The most distinctive residue at this site is a tryptophan, its broad ring carried on a strand in a surface made up largely of loops. The target is an SH3 domain-containing protein from Streptomyces sp. BA2, and the binder is a nanobody of 123 residues.

Target sequence: MSPTASAVGPNPKCTGNPADFTDTTREAANLRTGPGTSYAKKGVLYKGHKFRVYCIKGLDSGYSWWWGKVLTGEHKGDKRWVYNGSFLT

Starting nanobody: QVQLQESGGGLVQAGDSLRLSCAASGRNANAYAMGWFRQAPGKEREFVAASISNGIYADSVKGRFTISRNNAKNTVYLQMNSLKPEDTAVYYCVANLGWSRRAFSNPKGIDYWGQGTQVTVSS

Computed backbone of the complex, before any changes:
């Protein structure tokens, strides 16, 4: 029985918790409520907007979902999940 | 673009403990998961541990090795307890953009390798 397994990061779905960092979208990113395309989309973070990453959920593909805070644009202040492919070009 | 610098290797006796460190630096180093592979003489490189999901480990080291990460320093540590002669190897710090067990399963999928640090465990 291990009900006290520590959360990896500030979001319980994260599997990685690097030091916080900021990155800028290089392609439009969907802002989602969870780490996957099955989770509700709450908006779009268009190219050139900043996102502060608090923790990460890794995928077997070698990509990941980033959980963090939108720093610029229409959705500034929202805490959302984004697919990291939109930051990799 | 990410540089990895290992330290802490050496010669110890069976049953001893040793702590390895690996500091990551470079642009966007924070985006990478870190872990350890090792290569014993005459063998292929094998996965040891990765600092994801509070630590994942190869079966051969579970219960004896513990991985941890200091986020402020982008440094990962491998605490190696109850060392055995079969743990003798060059230990490589590795970094990978993927944050999953599968991302660390294949040496060819590893984005960055350190230079390695020798650990020798005498009987």
């Amino acid at each position: 029985m291990s009900p006290t397994a520590s959360a990896v990061g500030p979001n319980p779905k994260c599997t990685g918790n690097p030091a916080d960092f900021t990155d800028t979208t290089r392609e439009a990113a969907n802002l989602r409520t969870g780490p996957g395309t099955s989770y509700a989309k709450k908006g779009v973070l268009y190219k050139g907007h900043k996102f502060r990453v608090y923790c990460i959920k890794g995928l077997d593909s070698g990509y990941s979902w980033w959980w963090g805070k939108v720093l610029t644009g229409e959705h500034k202040g929202d805490k959302r999940w984004v697919y990291n492919g939109s930051f990799l070009t | 673009q990410v540089q990895l610098q290992e330290s802490g290797g050496g010669l110890v006796q069976a049953g001893d403990s040793l702590r390895l460190s690996c500091a990551a630096s470079g642009r966007n180093a924070n985006a990478y998961a870190m872990g350890w592979f090792r290569q014993a003489p005459g063998k292929e490189r094998e996965f040891v541990a990765a600092s994801i999901s509070n630590g994942i480990y190869a079966d051969s080291v579970k219960g004896r090795f513990t991985i941890s990460r200091n986020n402020a320093k982008n440094t990962v540590y491998l605490q190696m307890n109850s060392l055995k002669p079969e743990d003798t190897a060059v230990y490589y710090c590795v970094a990978n953009l993927g944050w999953s067990r599968r991302a660390f399963s294949n040496p060819k999928g590893i984005d960055y390798w350190g230079q390695g640090t020798q650990v020798t465990v005498s009987s």

Numbering runs sequentially along each chain and follows no antibody scheme; CDR1, CDR2 and CDR3 are the nanobody's variable loops. All structures and binding outcomes here are computed, and none has been measured. Each step alters the current lead, the best design so far.

## Step 1: Position 102

The first substitution is R to H at position 102, in CDR3. The starting nanobody has no reliable placement on the target, so its residues have no assignable contacts. For the binder carrying histidine, predicted association is on par with the current lead. A shorter, mostly neutral side chain leaves the placement unresolved, and arginine stays.

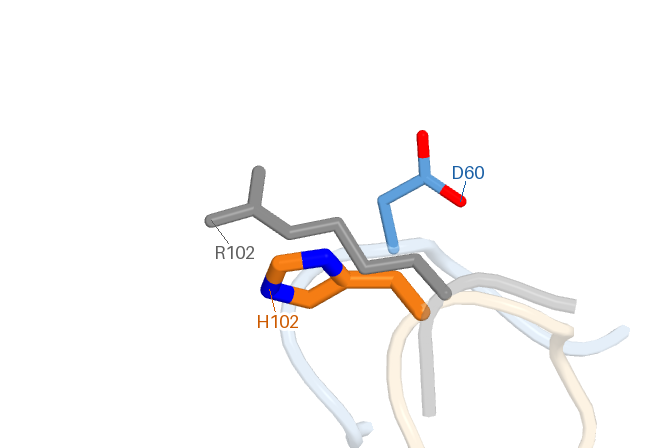
R to H at position 102, with the old side chain in gray, the new one in orange and target D60 in blue. Each close-up shows one of several predicted models, with close polar atoms joined by dashes; the text follows the consensus of the predictions, so the two can differ.

## Step 2: Position 30

N to D at position 30 turns a CDR1 amide into a carboxylate. Per the model, this probably lowers affinity. The side chains are similar in shape, so charge may be responsible, though there are no dependable contacts to confirm it.

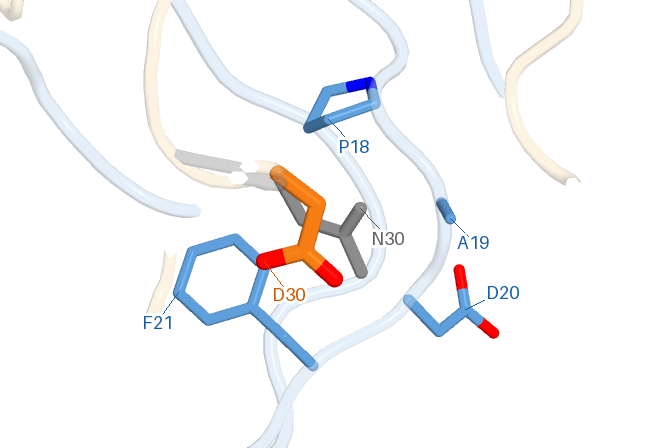
N to D at position 30, with target P18, A19, D20 and F21.

## Step 3: Positions 98 and 102

G to S at position 98 and R to L at position 102 add a hydroxyl to CDR3 and remove a charge. Relative to the current lead, the variant is predicted to bind about the same. Its placement remains uncertain, and neither substitution is kept.

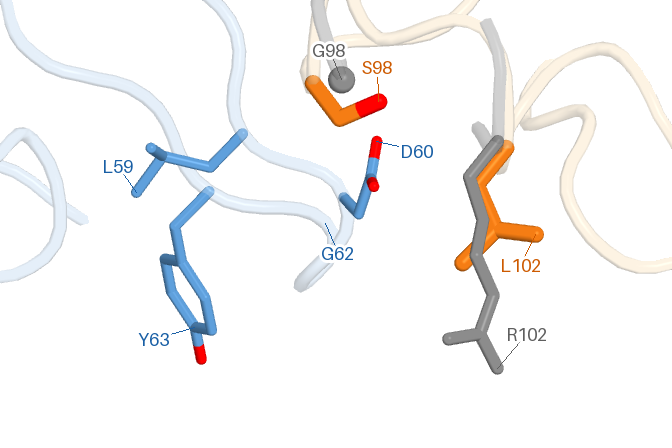
G to S at position 98 and R to L at position 102, with target L59, D60, G62 and Y63.

## Step 4: Positions 30, 98 and 100

N to S at position 30 accompanies two CDR3 substitutions, G to L at position 98 and S to G at position 100. For this binder, modelled association is disfavored relative to the current lead. No clear interface emerges, and the three effects cannot be separated.

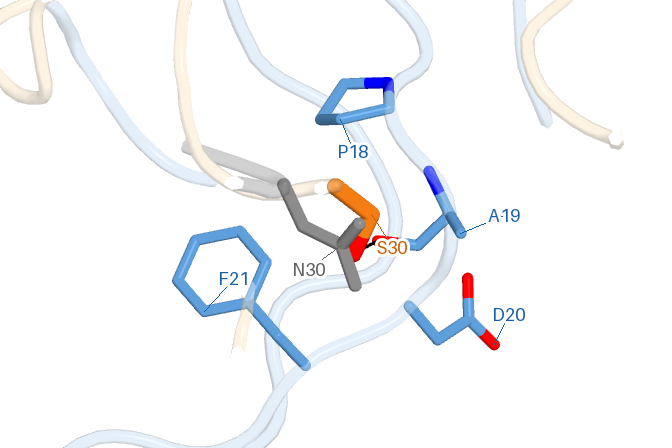
N to S at position 30, with target P18, A19, D20 and F21.

## Step 5: Positions 30, 52 and 97

Each variable loop changes: N to D at position 30, I to T at position 52 and L to F at position 97. Per the model, the set probably lowers affinity. Contacts remain undefined. The aspartate, unfavorable alone, could account for the loss, so little follows about its companions.

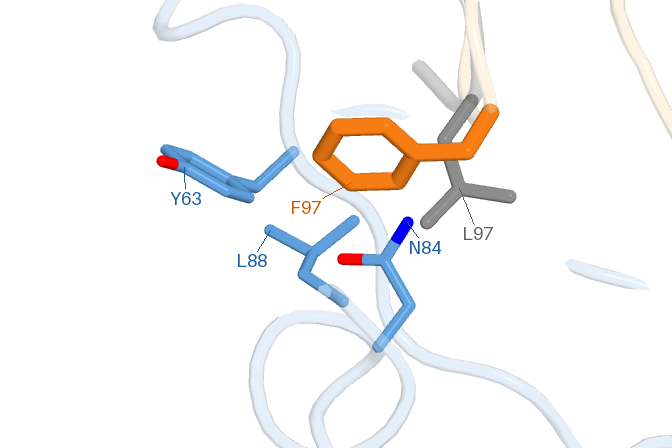
L to F at position 97, with the old binder laid onto the new pose beside target Y63, N84 and L88.

## Step 6: Positions 31 and 98

A to V at position 31 and G to T at position 98 put branched side chains into CDR1 and CDR3. Relative to the current lead, the pair is expected to bind worse. Branching near the backbone may restrict either loop, but no settled complex supports that inference.

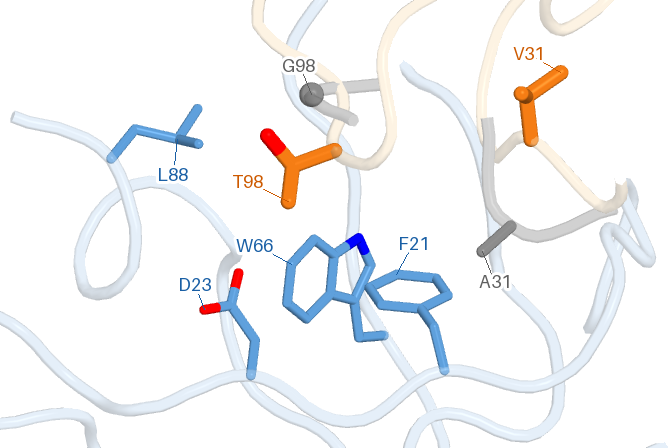
A to V at position 31 and G to T at position 98, with the old binder laid onto the new pose beside target F21, D23, W66 and L88.

## Step 7: Positions 97, 98 and 100

CDR3 receives polar side chains through L to H at position 97, G to N at position 98 and S to Q at position 100. For this binder, computed association is disfavored. No reliable contacts explain why, and the starting sequence remains the current lead.

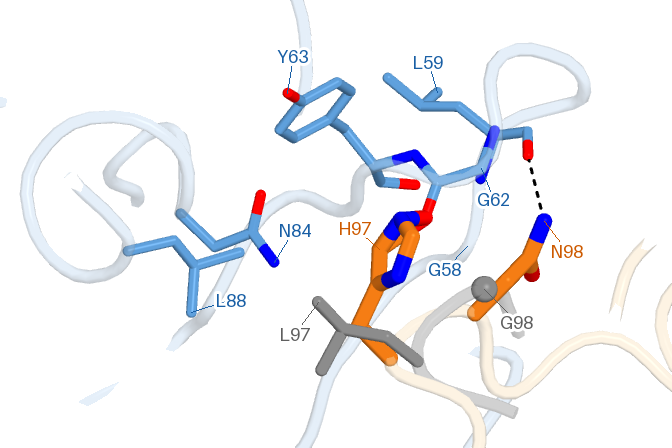
L to H at position 97 and G to N at position 98, with target residues including L59, Y63, N84 and L88.

## Step 8: Positions 100, 102 and 109

S to G at position 100, R to K at position 102 and G to N at position 109 all fall in CDR3. Per the model, they probably boost affinity greatly, and all three enter the current lead.

The nanobody now takes a defined position. Its G100 forms a backbone-to-backbone hydrogen bond with target L59, while its K102 rests against target D60 and bonds to it through the lysine's backbone. Binder N109 makes no persistent contact. Glycine permits backbone angles that other residues resist, which may help CDR3 align with this target loop, although the gain belongs to the set.

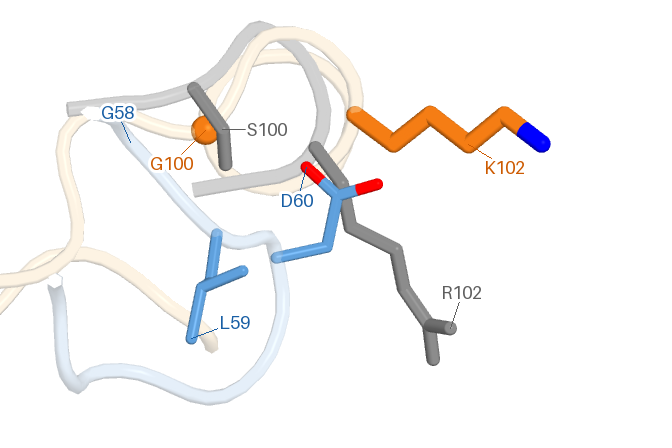
S to G at position 100 and R to K at position 102, with target G58, L59 and D60.

## Step 9: Positions 30 and 100

N to D at position 30 alters a residue lying against target F21, and G to S at position 100 alters the backbone partner of target L59. Relative to the current lead, predicted binding is far worse. The defined placement disappears. Serine may strain the loop, and aspartate may be repelled by nearby target D20; either or both could be responsible.

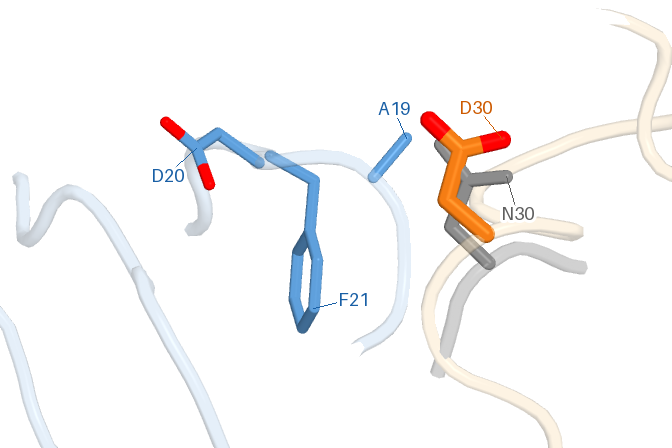
N to D at position 30, with target A19, D20 and F21.

## Step 10: Positions 30 and 53

N to Q at position 30 lengthens the amide beside target F21. S to D at position 53 changes a CDR2 residue whose backbone bonds to that of target T15. For this binder, predicted association matches the current lead, which is retained.

Both contacts survive, and binder A103 now meets target D60. Glutamine probably preserves the neutral character of position 30, while a backbone bond can tolerate some change of side chain.

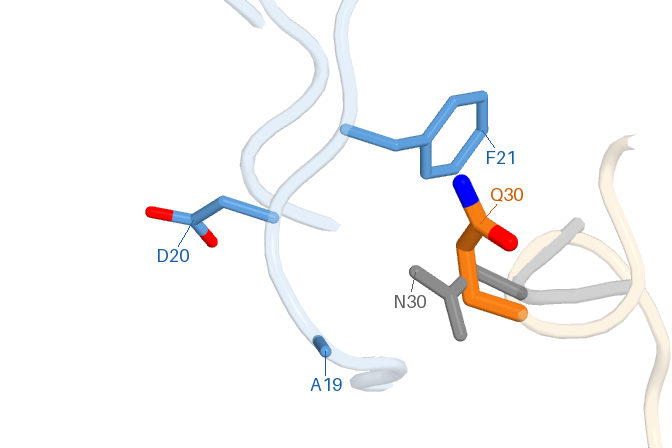
N to Q at position 30, with target A19, D20 and F21.

## Step 11: Position 54

N to Q at position 54 extends a CDR2 residue that only grazes target S6 and V8. Per the model, this probably lowers affinity. The glutamine brushes target A5, S6 and A7, but such faint contacts do not explain the loss.

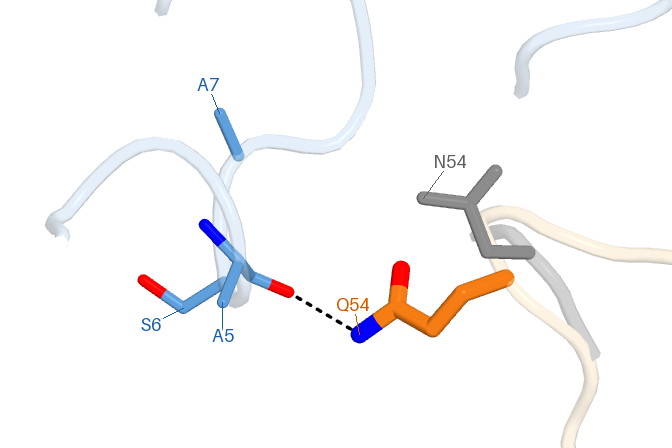
N to Q at position 54, with the old binder laid onto the new pose beside target A5, S6 and A7.

## Step 12: Position 99

W to L at position 99 replaces a CDR3 ring seated against target G16, P18 and I56. Relative to the current lead, the variant is expected to bind far worse. It has no dependable placement. Glycine and proline offer a good surface for a flat ring, which the smaller, branched leucine probably cannot cover.

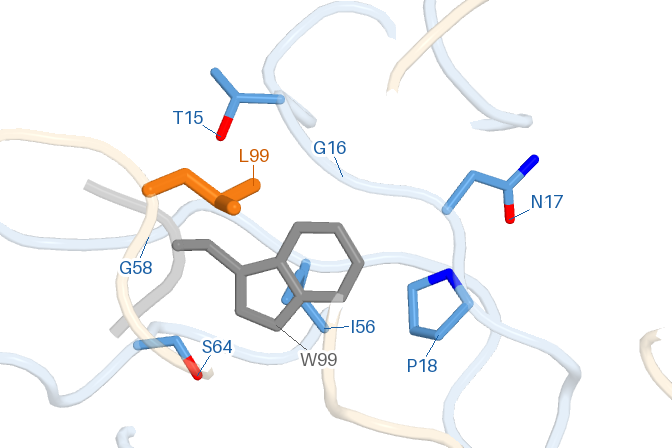
W to L at position 99, with target residues including G16, P18 and I56.

## Step 13: Positions 52 and 53

I to F at position 52 and S to R at position 53 enlarge two CDR2 neighbors of target T15, the first in glancing contact and the second bonded backbone to backbone. For this binder, computed association is strongly disfavored. The complex loses definition, perhaps because added bulk at either position disturbs the backbone pairing.

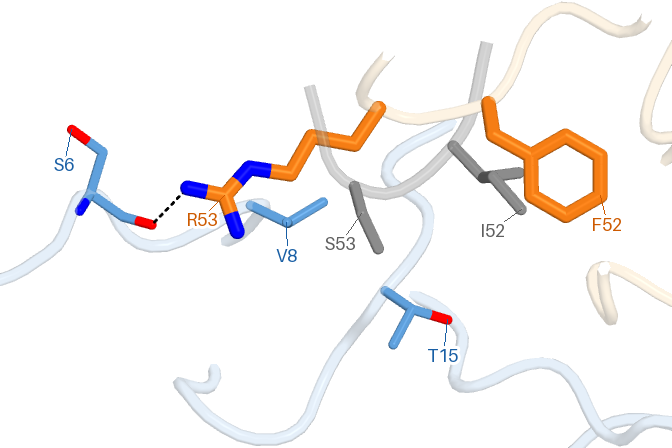
I to F at position 52 and S to R at position 53, with target S6, V8 and T15.

## Step 14: Position 54

N to L at position 54 makes the residue skimming target S6 and V8 hydrophobic. Per the model, affinity probably falls sharply. No reliable interface remains. Since glutamine is also unfavorable, asparagine may help shape the CDR2 turn, a role that its sparse target contacts would not reveal.

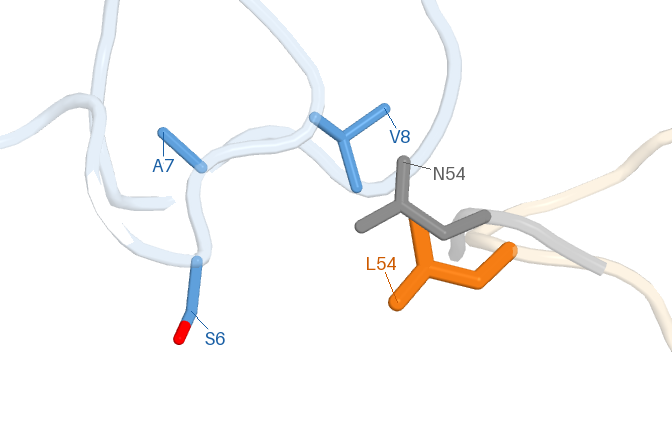
N to L at position 54, with target S6, A7 and V8.

## Step 15: Positions 97 and 98

L to F at position 97 changes a residue resting on target L88, and G to S at position 98 changes another backbone partner of target L59. Relative to the current lead, the pair is predicted to bind better, and both are carried forward.

Binder F97 reaches target W66 and N84 as well as L88, plausibly gaining from contact between aromatic rings. Binder S98 keeps the backbone bond, adds a side-chain hydrogen bond to the backbone of target L59, and touches target G62 and Y63. Binder R101, however, loses its backbone bond to target D60. This step alone cannot apportion the gain.

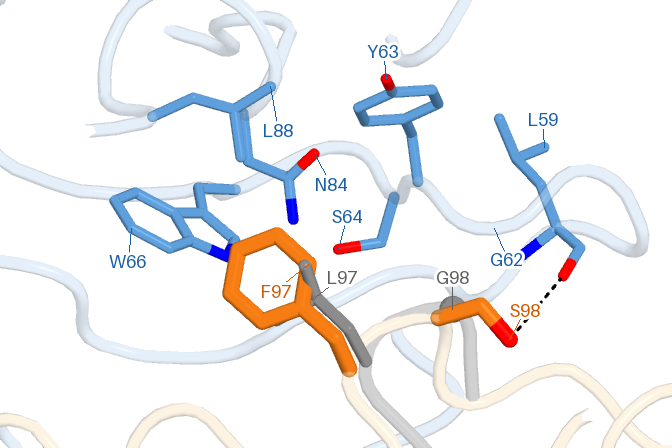
L to F at position 97 and G to S at position 98, with target residues including L59, Y63, W66 and N84.

## Step 16: Position 99

W to I at position 99 removes the ring that still covers target G16, P18 and I56. For the isoleucine binder, predicted association is strongly disfavored. Its placement becomes uncertain, as with leucine, suggesting that hydrophobicity alone is insufficient here.

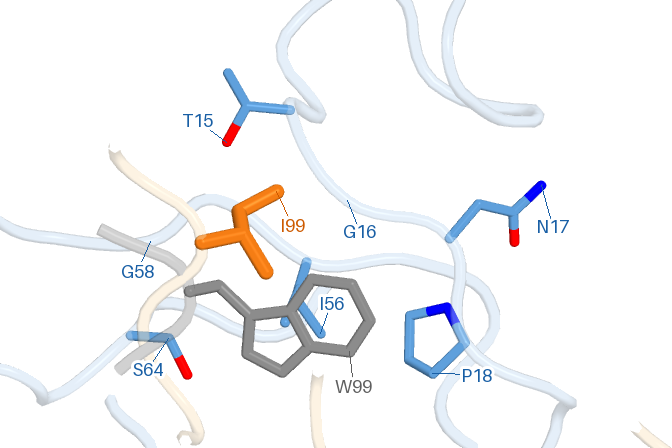
W to I at position 99, with target residues including G16, P18 and I56.

## Step 17: Position 99

W to Y at position 99 offers the same target patch a different aromatic side chain. Per the model, this probably lowers affinity greatly. No settled contacts remain. Tyrosine's single ring and polar hydroxyl seem a poor replacement for the breadth of tryptophan.

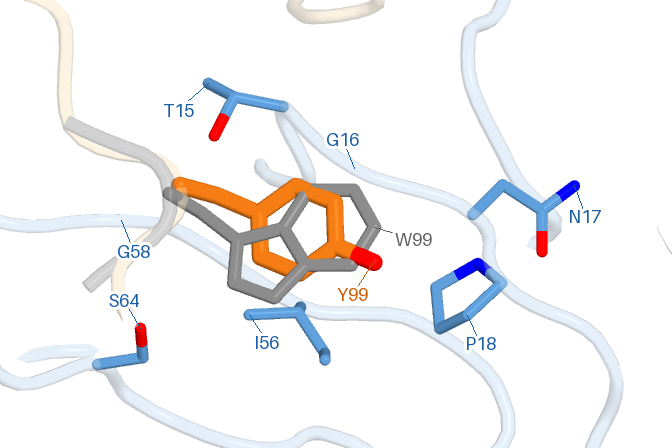
W to Y at position 99, with target residues including G16, P18 and I56.

## Step 18: Position 98

S to G at position 98 removes the side chain that bonds to target L59 and touches target G62 and Y63. Relative to the current lead, the variant is predicted to bind better, and it takes over.

Glycine retains only the backbone bond to target L59, but binder R101 regains its bond to target D60. Binder F97 exchanges target L88 for T89, which binder N28 also meets. Serine's extra contacts may have come at the expense of the whole loop's fit. With position 98 restored, the predicted gain of step 15 can be credited to phenylalanine.

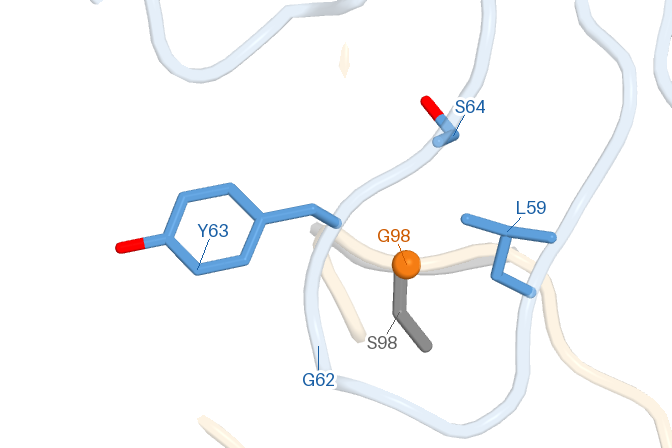
S to G at position 98, with target L59, G62, Y63 and S64.

## Step 19: Position 99

W to Y at position 99, now between two glycines, again changes the ring against target G16, P18 and I56. For this binder, modelled association is strongly disfavored. The placement is lost, so a more flexible neighbor apparently cannot compensate for the smaller ring.

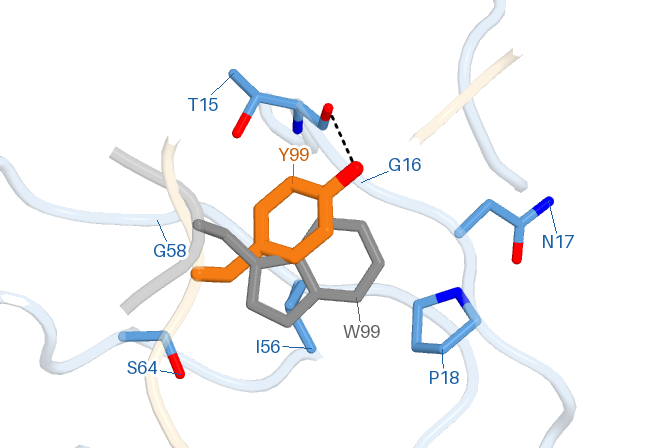
W to Y at position 99, with target residues including G16, P18 and I56.

## What the target asks of a binder

The best design comes from step 18. It carries L to F at position 97, S to G at position 100, R to K at position 102 and G to N at position 109. It is predicted to bind far better than the start, with moderate confidence in the modelled interface.

Final nanobody: QVQLQESGGGLVQAGDSLRLSCAASGRNANAYAMGWFRQAPGKEREFVAASISNGIYADSVKGRFTISRNNAKNTVYLQMNSLKPEDTAVYYCVANFGWGRKAFSNPKNIDYWGQGTQVTVSS

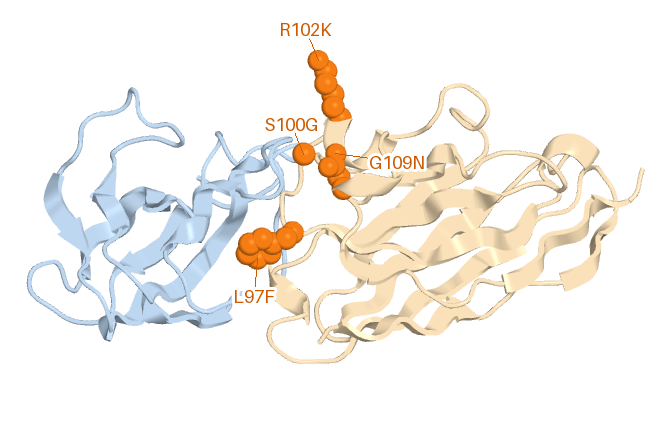
The final complex, with the target in pale blue, the binder in pale orange and side chains that differ from the start as orange spheres.

The predictions favor a CDR3 that combines aromatic packing with backbone recognition. Binder F97 lies against target Y63, W66, N84 and T89, while binder W99 covers target G16, P18 and I56. Glycines at binder positions 98 and 100 pair with the backbone of target L59, and the backbones of binder R101 and K102 bond to target D60. The individual value of binder G100, K102 and N109 remains unresolved.

Around this core, binder N28 bonds to target T89, binder N30 and A31 rest on target F21, and binder S53 pairs with target T15. The nanobody's framework N71 bonds to the backbone of target N17 and meets target P18 and A19.

The predictions also favor a neutral amide at binder position 30 and asparagine at 54. They weigh against aspartate at 30, enlarging 52 and 53 together, and any tested replacement for tryptophan at 99. At position 98 they prefer glycine to serine in the final loop, even though serine touches more of the target.